# A nanobody at the surface of ComGD

The starting design is a 116-residue nanobody (VHH) modelled against the strands and adjoining loops of ComGD, a competence type IV pilus minor pilin from Staphylococcus aureus. Nothing here was measured: all structures and outcomes are computed predictions.

Target sequence, possibly one domain of the protein: MSIFLLLTMTSKGLSNLRVIDDEANIISFITELNYIKSQAIANQGYINVRFYENSDTIKVIENNKIRFLKLKVGKIINVAKVDIIAFDKKGNINKFGSITIDNNNSIYRIIFHIEKGRIRYEKL

Starting nanobody: EVQLVESGGGLVQAGGSLRLFCAASGFTVSDYDMAWLRQAPGKRREWVALIFSEGKIVYADSVKDRFTISRDNAKNTVSLQMNSLKPEDTAIYFCARSTPDGGKLWGQGTQVTVSS

Predicted starting complex, target first:
Amino acid sequence: MSIFLLLTMTSKGLSNLRVIDDEANIISFITELNYIKSQAIANQGYINVRFYENSDTIKVIENNKIRFLKLKVGKIINVAKVDIIAFDKKGNINKFGSITIDNNNSIYRIIFHIEKGRIRYEKL
Amino acid sequence: EVQLVESGGGLVQAGGSLRLFCAASGFTVSDYDMAWLRQAPGKRREWVALIFSEGKIVYADSVKDRFTISRDNAKNTVSLQMNSLKPEDTAIYFCARSTPDGGKLWGQGTQVTVSS
Repeated sequence: MSIFLLLTMTSKGLSNLRVIDDEANIISFITELNYIKSQAIANQGYINVRFYENSDTIKVIENNKIRFLKLKVGKIINVAKVDIIAFDKKGNINKFGSITIDNNNSIYRIIFHIEKGRIRYEKL
Repeated sequence: EVQLVESGGGLVQAGGSLRLFCAASGFTVSDYDMAWLRQAPGKRREWVALIFSEGKIVYADSVKDRFTISRDNAKNTVSLQMNSLKPEDTAIYFCARSTPDGGKLWGQGTQVTVSS
């Protein structure tokens, strides 16, 4: 592989790796939210999740027990109408909407759907 | 047709000011979250300022206190007032619309060049 090709691949490869790392933080966060959904189903009970603006900390409330999750990178900059969501025992989420996250100078929207508690993201 | 068109870019000396405009057609800007983003050569696109549909405004730390986002509902535009410009502000600036269902729309961008 020529030095010019290696330099070109290295530069583009570094850009792609940074994008993958950024999305990995978001995917990891969604994985934690999906785990909470699974707990609501398994425990046959509601679990509330509260988001806070200008914070990396998320509050999880189950049967009056409180625990916290933390974003690995970045912070929530807007919660709009979904500052608190609930997973029910069927895995549904009680609201449709999104929160906005600043993750390493990129804006991500985490989108909550009601049916089956589907959670997805979009980079702006 | 839904469209965003940026304007107002140009060449300016460091310390100077510039105002960017984003004209929206096919939708009402106040019904959506609107943003300015920028991309410098060889760098990732990064956010600059957001104005949420309910009126909340947030800025990236790098531009806070220097840039002001606003919207003009009568003209259906979003603008970005950029003061105390630095060479590191050199980029293509994009206006963007976002929706709760994850749809997004960008304009073509407008070049801002800040000389030392």

Numbering runs sequentially along each chain, without an antibody scheme. In CDR1, Asp33 forms a salt bridge with target Arg109. In CDR2, Phe52 rests on target Asn78 and Thr100, while Lys56 pairs with target Glu53. CDR3 hydrogen-bonds to target Arg109, Arg120, Glu122 and Lys123. From the framework, Trp47 covers target Ile77, Asp102, Asn105 and Ile107, and Arg44 pairs with target Asp22.

All mutations are in the binder. Each trial is compared with its parent, the best design up to that point.

## CDR2 and CDR3 along the target's strands

Trial 1. Can E54G/V58W/P100I be regarded as beneficial for engaging the target?

Result: No, it is predicted to be highly detrimental. In the parent, Glu54 and Val58 of CDR2 graze target Asn78 and Ile77 respectively, and Pro100 of CDR3 skims target Arg109 and Ile111. The variant cannot be placed reliably, so these light contacts leave the decline unexplained.

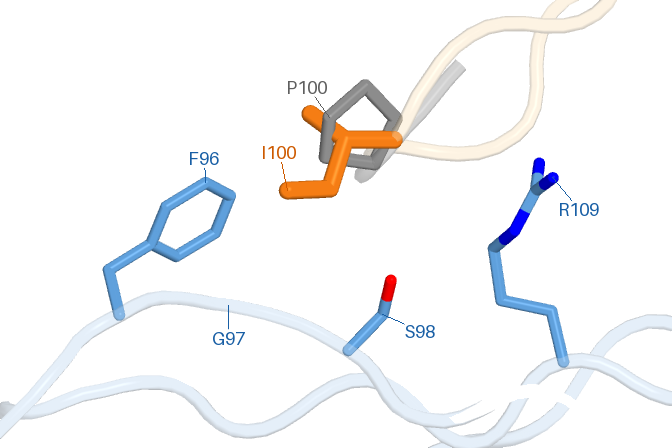
P100I near target Phe96, Gly97, Ser98 and Arg109, with the old side chain gray, the new one orange and target residues blue. Throughout, dashed lines are the polar contacts of just the one model drawn; the text goes by what most predictions agree on, which may be fewer bonds.

Trial 2. What is the expected binding outcome of E54S/S98Q?

Result: Probably diminished binding. Ser98 in CDR3 hydrogen-bonds to target Arg109, and a longer glutamine may not fit that geometry. Serine also shortens the lightly engaged Glu54. With the variant's position uncertain, neither mutation can be singled out.

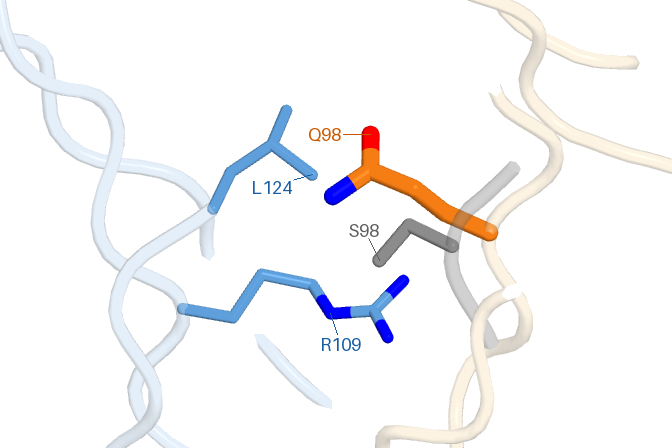
S98Q with target Arg109 and Leu124.

Trial 3. Does L50Q/F52S disrupt association with the target?

Result: Yes, association is predicted to be severely disrupted. In CDR2, Leu50 brushes target Thr100 and Ile107, and Phe52 covers target Asn78 and Thr100. No dependable arrangement emerges with the polar replacements, plausibly because they remove nonpolar surface that shields these strands from water.

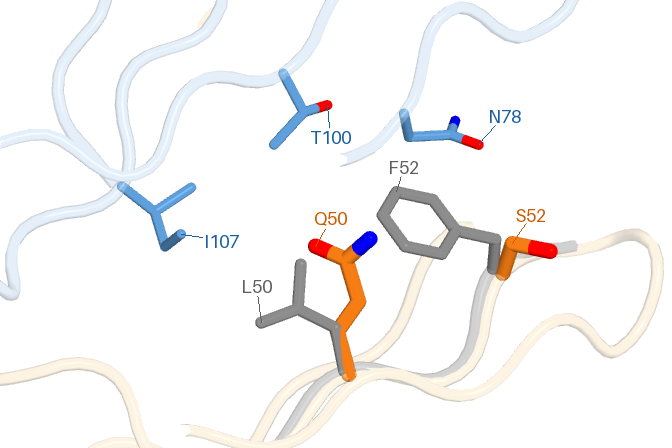
L50Q/F52S laid onto the parent's pose, with target Asn78, Thr100 and Ile107.

Trial 4. Should I expect K56R/G103R to boost binding?

Result: No, expect a steep decline. Lys56 reaches both target Glu53 and the backbone of target Ile77, while the backbone of Gly103 in CDR3 bonds to target Glu122. Arginine keeps the charge at 56 but changes its shape, and adds bulk at 103. The model settles on no clear complex, leaving the cause open.

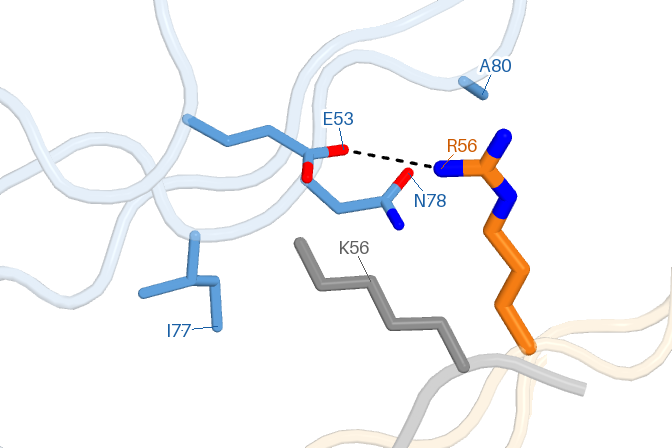
K56R among target Glu53, Ile77, Asn78 and Ala80.

## CDR3 and the neighbouring loops

Trial 5. Suppose G102A/G103K were present. Would the nanobody become a poorer binder?

Result: No, a better one is predicted, and it becomes the parent. Gly102 loses its faint contacts, Gly103 its bond to target Glu122, and neither replacement touches the target consistently. Binder Lys104 also releases the backbone of target Lys123. However, binder Leu37 and Ser98 now meet target Leu124, and the Ser98 backbone bonds to target Arg109. Replacing flexible glycines may help indirectly, by restricting the loop's shape.

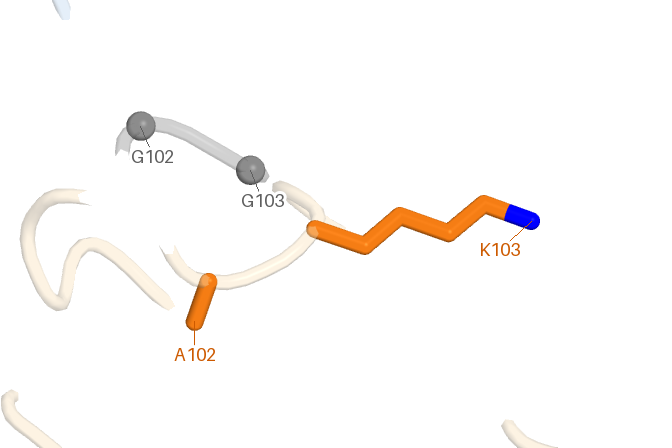
G102A/G103K with the old binder laid onto the new pose and no target residue close enough to draw.

Trial 6. Would K56T/S98Y/P100Y be a predicted gain or loss for binding?

Result: A large loss. Threonine cannot reproduce the Lys56 salt bridge to target Glu53. In CDR3, Ser98 lies against target Leu124 and Pro100 against target Arg109 and Ile111, where tyrosines might crowd the fit. These remain guesses, since the variant has no trustworthy placement.

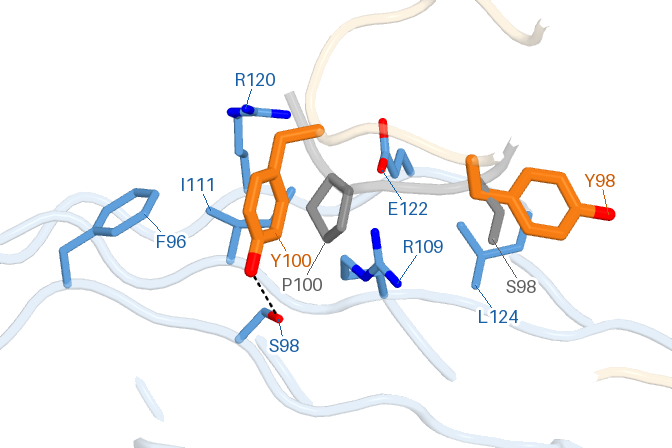
S98Y/P100Y near target Phe96, Arg109, Ile111 and Leu124.

Trial 7. Can D33G/L50D be considered beneficial for target engagement?

Result: No, the prediction is strongly detrimental. Glycine removes the Asp33 carboxylate that pairs with target Arg109, and aspartate puts a charge where Leu50 borders the nonpolar target Ile107. Either could explain why no convincing complex is found.

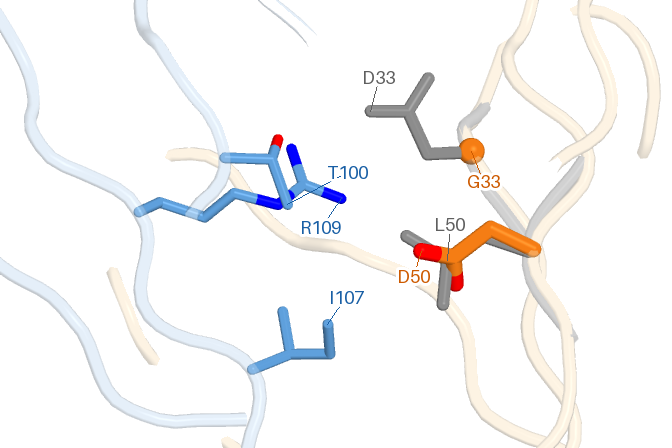
D33G/L50D laid onto the parent's pose, with target Thr100, Ile107 and Arg109.

Trial 8. What binding outcome is expected from F52W/A96P?

Result: Probably much diminished binding. Trp52 keeps the phenylalanine's contact with target Asn78 and adds target Thr100. But Pro96, at the base of CDR3, loses the alanine's light touch on target Leu124. Binder Leu37 and Trp106 leave that leucine too, and the Ser98 backbone bond to target Arg109 disappears. Proline may distort the loop, though the tryptophan is not tested alone.

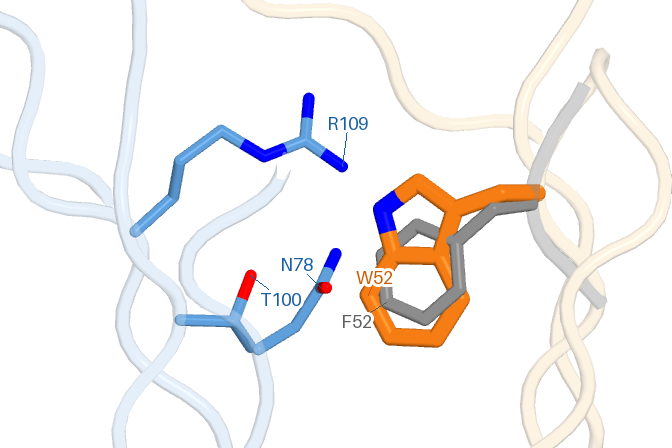
F52W with target Asn78, Thr100 and Arg109.

Trial 9. Does I57T/D101N/A102G disrupt the binder's association with ComGD?

Result: Yes, the modelled association is disrupted. Position 57 in CDR2 has no lasting target contact either way. In CDR3, neutral Asn101 loses the aspartate's salt bridge to target Arg120 and backbone bond to target Glu122, while Gly102 only grazes target Lys123. Binder Ser98 and Pro100 also loosen from target Arg109. Lost charge and added flexibility could both contribute.

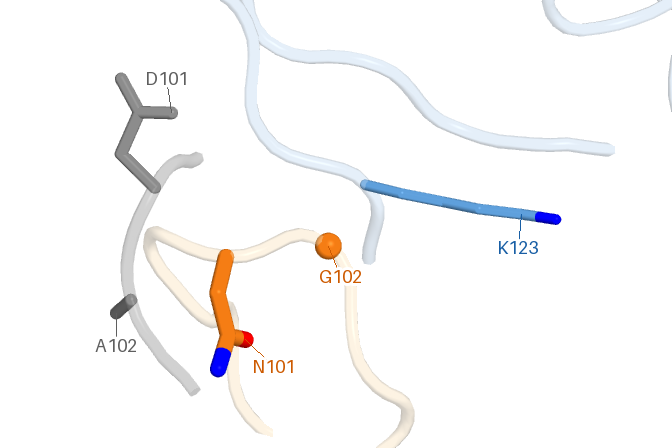
D101N/A102G near target Lys123, with the old binder laid onto the new pose.

## Positions 52 and 58, and the middle of CDR3

Trial 10. Should I expect V58W/S98I/P100I to boost binding?

Result: Yes, a boost is likely, and these mutations join the parent. Where Val58 only brushed target Ile77, Trp58 spreads across target Ile77, Asp102, Asn105 and Ile107 and hydrogen-bonds to that aspartate. Its indole suits a patch offering both nonpolar surface and a hydrogen-bond acceptor. Ile98 keeps target Leu124 but gives up the backbone bond to target Arg109. Ile100 trades the proline's contacts for target Phe96 and Gly97, with a backbone bond to target Ser98.

The binder shifts, moving Trp47 from target Ile77 toward Leu124 and breaking the Arg44 salt bridge. V58W and P100I also appeared in trial 1, so their effect seems to depend on the surrounding sequence.

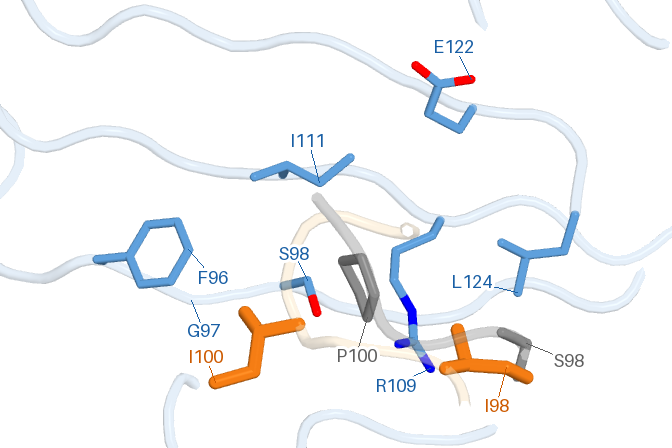
S98I/P100I with target Phe96, Gly97, Ser98, Arg109 and Leu124.

Trial 11. Suppose F52L/W58L were present. Would this become a poorer binder?

Result: Yes, a far poorer one in the prediction. Phe52 spans target Ile77, Asn78 and Thr100, whereas Leu52 just reaches Asn78. Leu58 retains only target Ile77 and cannot supply the indole's hydrogen bond. The binder shifts, with Trp47 returning to that isoleucine. Hydrophobicity alone appears insufficient for this pair.

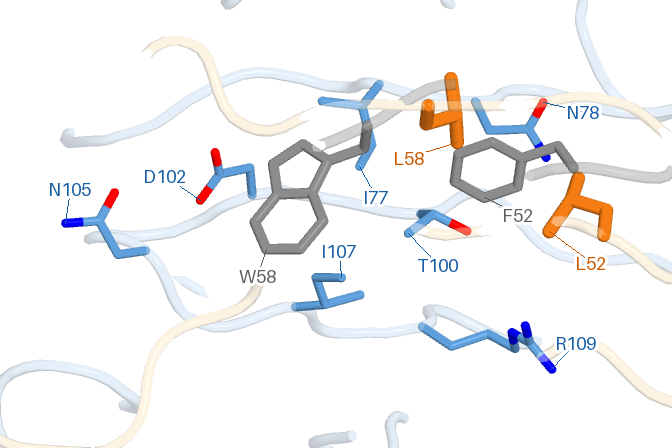
F52L/W58L with target Ile77, Asn78, Thr100, Asp102 and Ile107.

Trial 12. Would F52Q/W58D be a gain or a loss for predicted binding?

Result: A heavy loss. Both rings disappear from the patch around target Ile77, and the variant has no reliable docking position. Asp58 could also be repelled by target Asp102, the tryptophan's former partner.

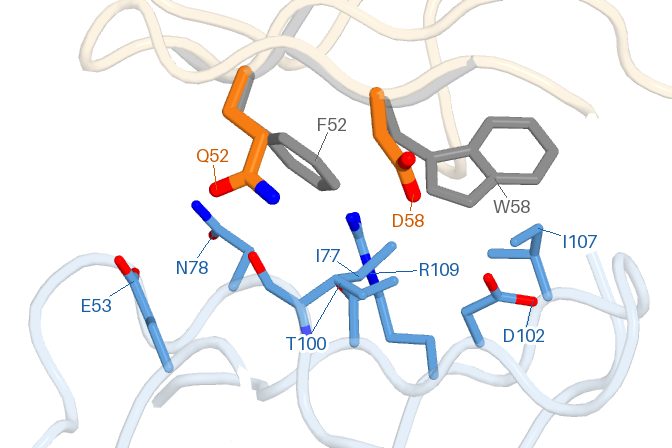
F52Q/W58D laid onto the parent's pose, with target Ile77, Asn78, Thr100 and Asp102.

Trial 13. Can F52N/W58V be regarded as beneficial for engaging ComGD?

Result: No, it is computed to be very detrimental. Asn52 hydrogen-bonds to target Asn78, but the phenylalanine's packing is gone, and Val58 holds only target Ile77. The binder shifts again. The new polar contact apparently cannot compensate for the lost aromatic coverage.

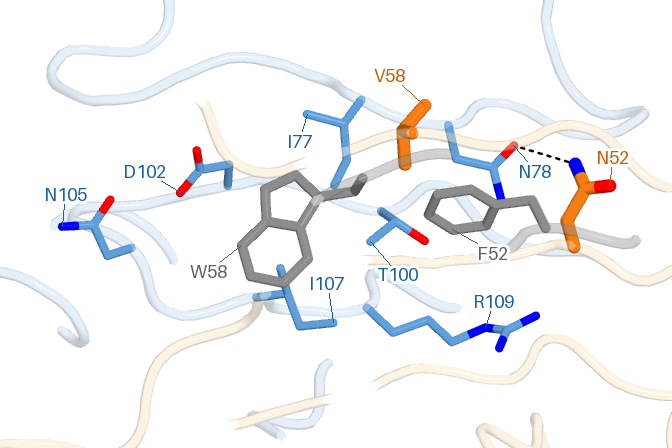
F52N/W58V with target Ile77, Asn78, Thr100, Asp102 and Ile107.

Trial 14. What is the expected effect of I57T/I100P/A102G on binding?

Result: Probably diminished binding. Position 57 again stays clear of the target. Pro100 gives up target Phe96 and Gly97 and the backbone bond to target Ser98; proline has no amide hydrogen to donate. Ala102 rests on target Arg109 and Glu122 in this parent, but glycine only skims them. Binder Asp101 also loses its backbone bond to target Arg120, suggesting a less well seated CDR3.

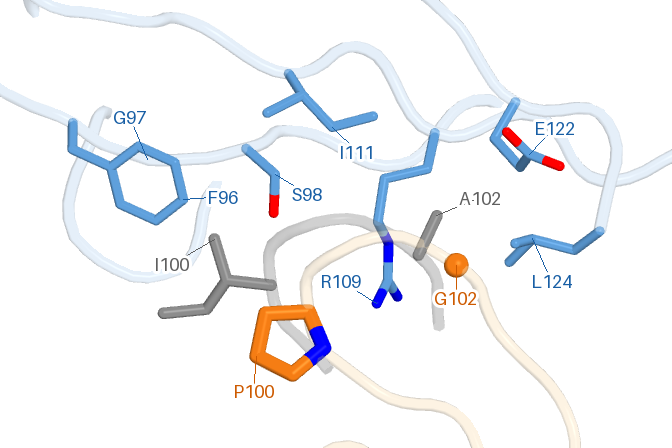
I100P/A102G with target Phe96, Gly97, Ser98, Arg109 and Glu122.

Trial 15. Does W58A/D101L/A102G disrupt association?

Result: Yes, the model predicts major disruption. Ala58 reduces the tryptophan's broad footprint to a touch on target Ile77. Leu101 loses the aspartate's contact with target Phe96 and backbone bond to target Arg120, and Gly102 scarcely reaches target Glu122. With both loops loosened and the binder shifted, the blame cannot be apportioned.

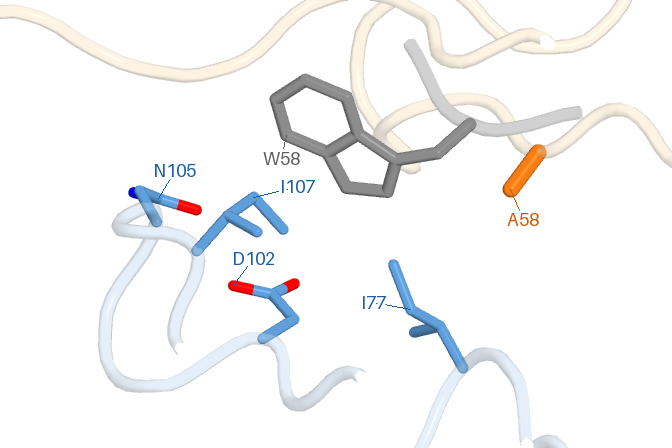
W58A with target Ile77, Asp102, Asn105 and Ile107.

## The edges near target Glu53 and Leu124

Trial 16. Should I expect E54D/K104V to boost binding?

Result: Yes, a boost is predicted, and both mutations are carried forward. Like the glutamate before it, Asp54 hydrogen-bonds to target Asn78 and sits near the like charge of target Glu53. Val104 in CDR3 touches target Leu124 more lightly than the lysine did. The contacts do not explain the improvement.

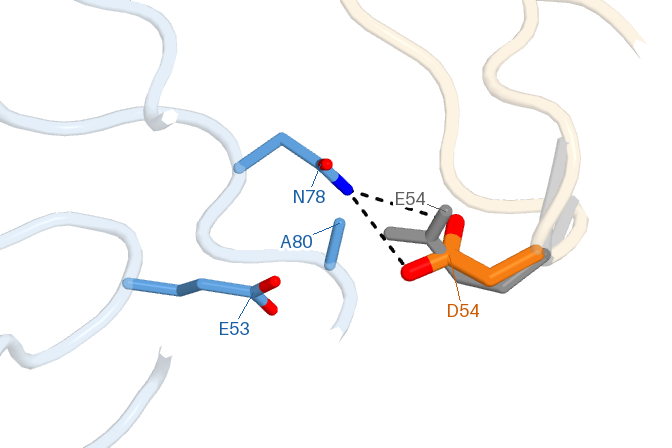
E54D with target Glu53, Asn78 and Ala80.

Trial 17. Suppose D54R/K56Y were present. Would the nanobody bind more poorly?

Result: Yes, much more poorly, according to the model. Arg54 exchanges the bond to target Asn78 for packing and a backbone bond at target Ala80. Tyr56 leans on target Ile77, abandoning the salt bridge to target Glu53. The original polar partnerships seem more valuable, even though Asp54 faces a like charge.

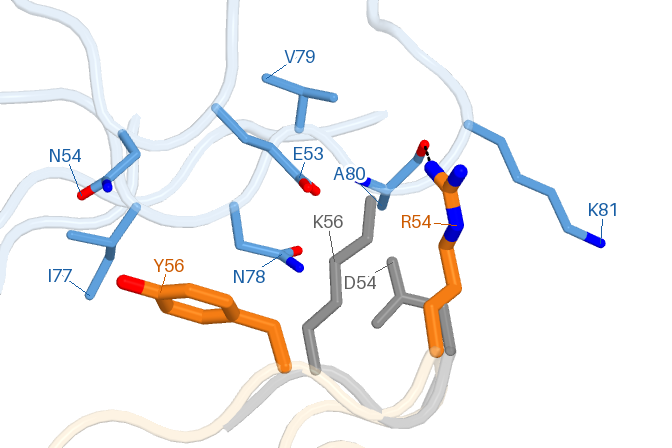
D54R/K56Y with target Glu53, Ile77, Asn78 and Ala80.

Trial 18. Would D54Y/W58Q/T99N be a predicted gain or loss for binding?

Result: A large loss. Tyr54 preserves the bond to target Asn78. Gln58 bonds to the backbone of target Ile77 but loses the tryptophan's packing and its bond to target Asp102. In CDR3, Asn99 loses the threonine's backbone bond to target Arg109, and binder Phe52 also slips off target Ile77 and Thr100. Reduced aromatic coverage is again a plausible contributor.

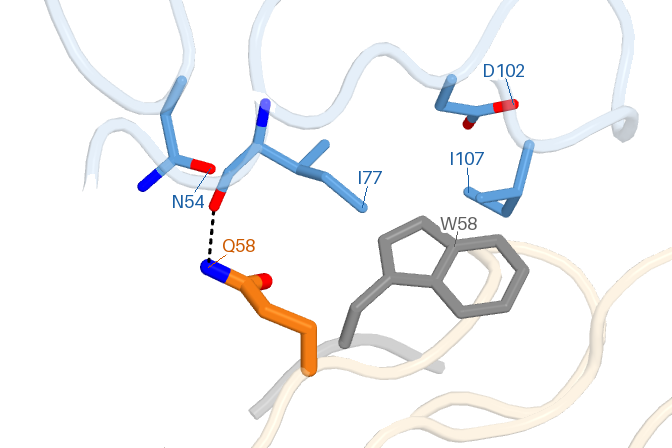
W58Q with target Asn54, Ile77, Asp102 and Ile107.

## What ComGD wants from a binder

The best design comes from trial 16 and carries E54D/V58W/S98I/P100I/G102A/G103K/K104V. It is predicted to bind far better than the start, with a confidently modelled interface.

Final nanobody: EVQLVESGGGLVQAGGSLRLFCAASGFTVSDYDMAWLRQAPGKRREWVALIFSDGKIWYADSVKDRFTISRDNAKNTVSLQMNSLKPEDTAIYFCARITIDAKVLWGQGTQVTVSS

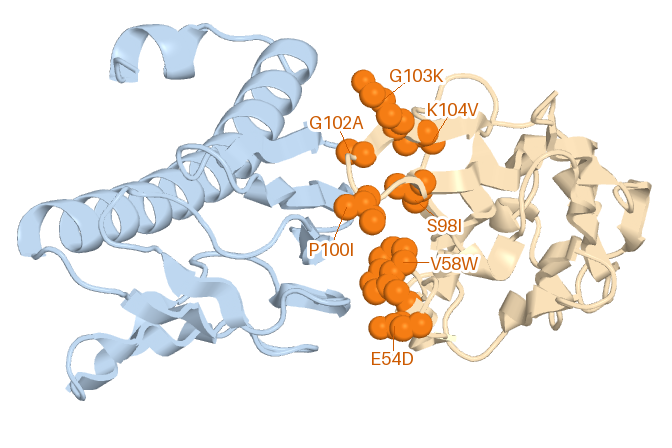
The whole final complex, with the target pale blue, the binder pale orange and side chains that differ from the start as orange spheres.

Every trial combines mutations, so these preferences are inferences. The predictions favor aromatic coverage in CDR2: Phe52 over target Ile77, Asn78 and Thr100, and Trp58 over target Ile77 and Ile107, bonded to target Asp102. Around these rings they favor binder Asp33 opposite target Arg109, Lys56 opposite target Glu53, and a short Asp54 bonded to target Asn78.

In CDR3, they favor compact nonpolar side chains: Ile98 beside framework Trp47 on target Leu124, Ile100 on target Phe96 and Gly97, and Ala102 against target Arg109 and Glu122. The backbones of binder Thr99, Ile100 and Asp101 secure the loop to target Arg109, Ser98 and Arg120 respectively.

The predictions argue against shrinking the rings at binder positions 52 and 58, making Leu50 polar, removing the charge at 33, 56 or 101, placing proline at 96, or returning glycine to 102.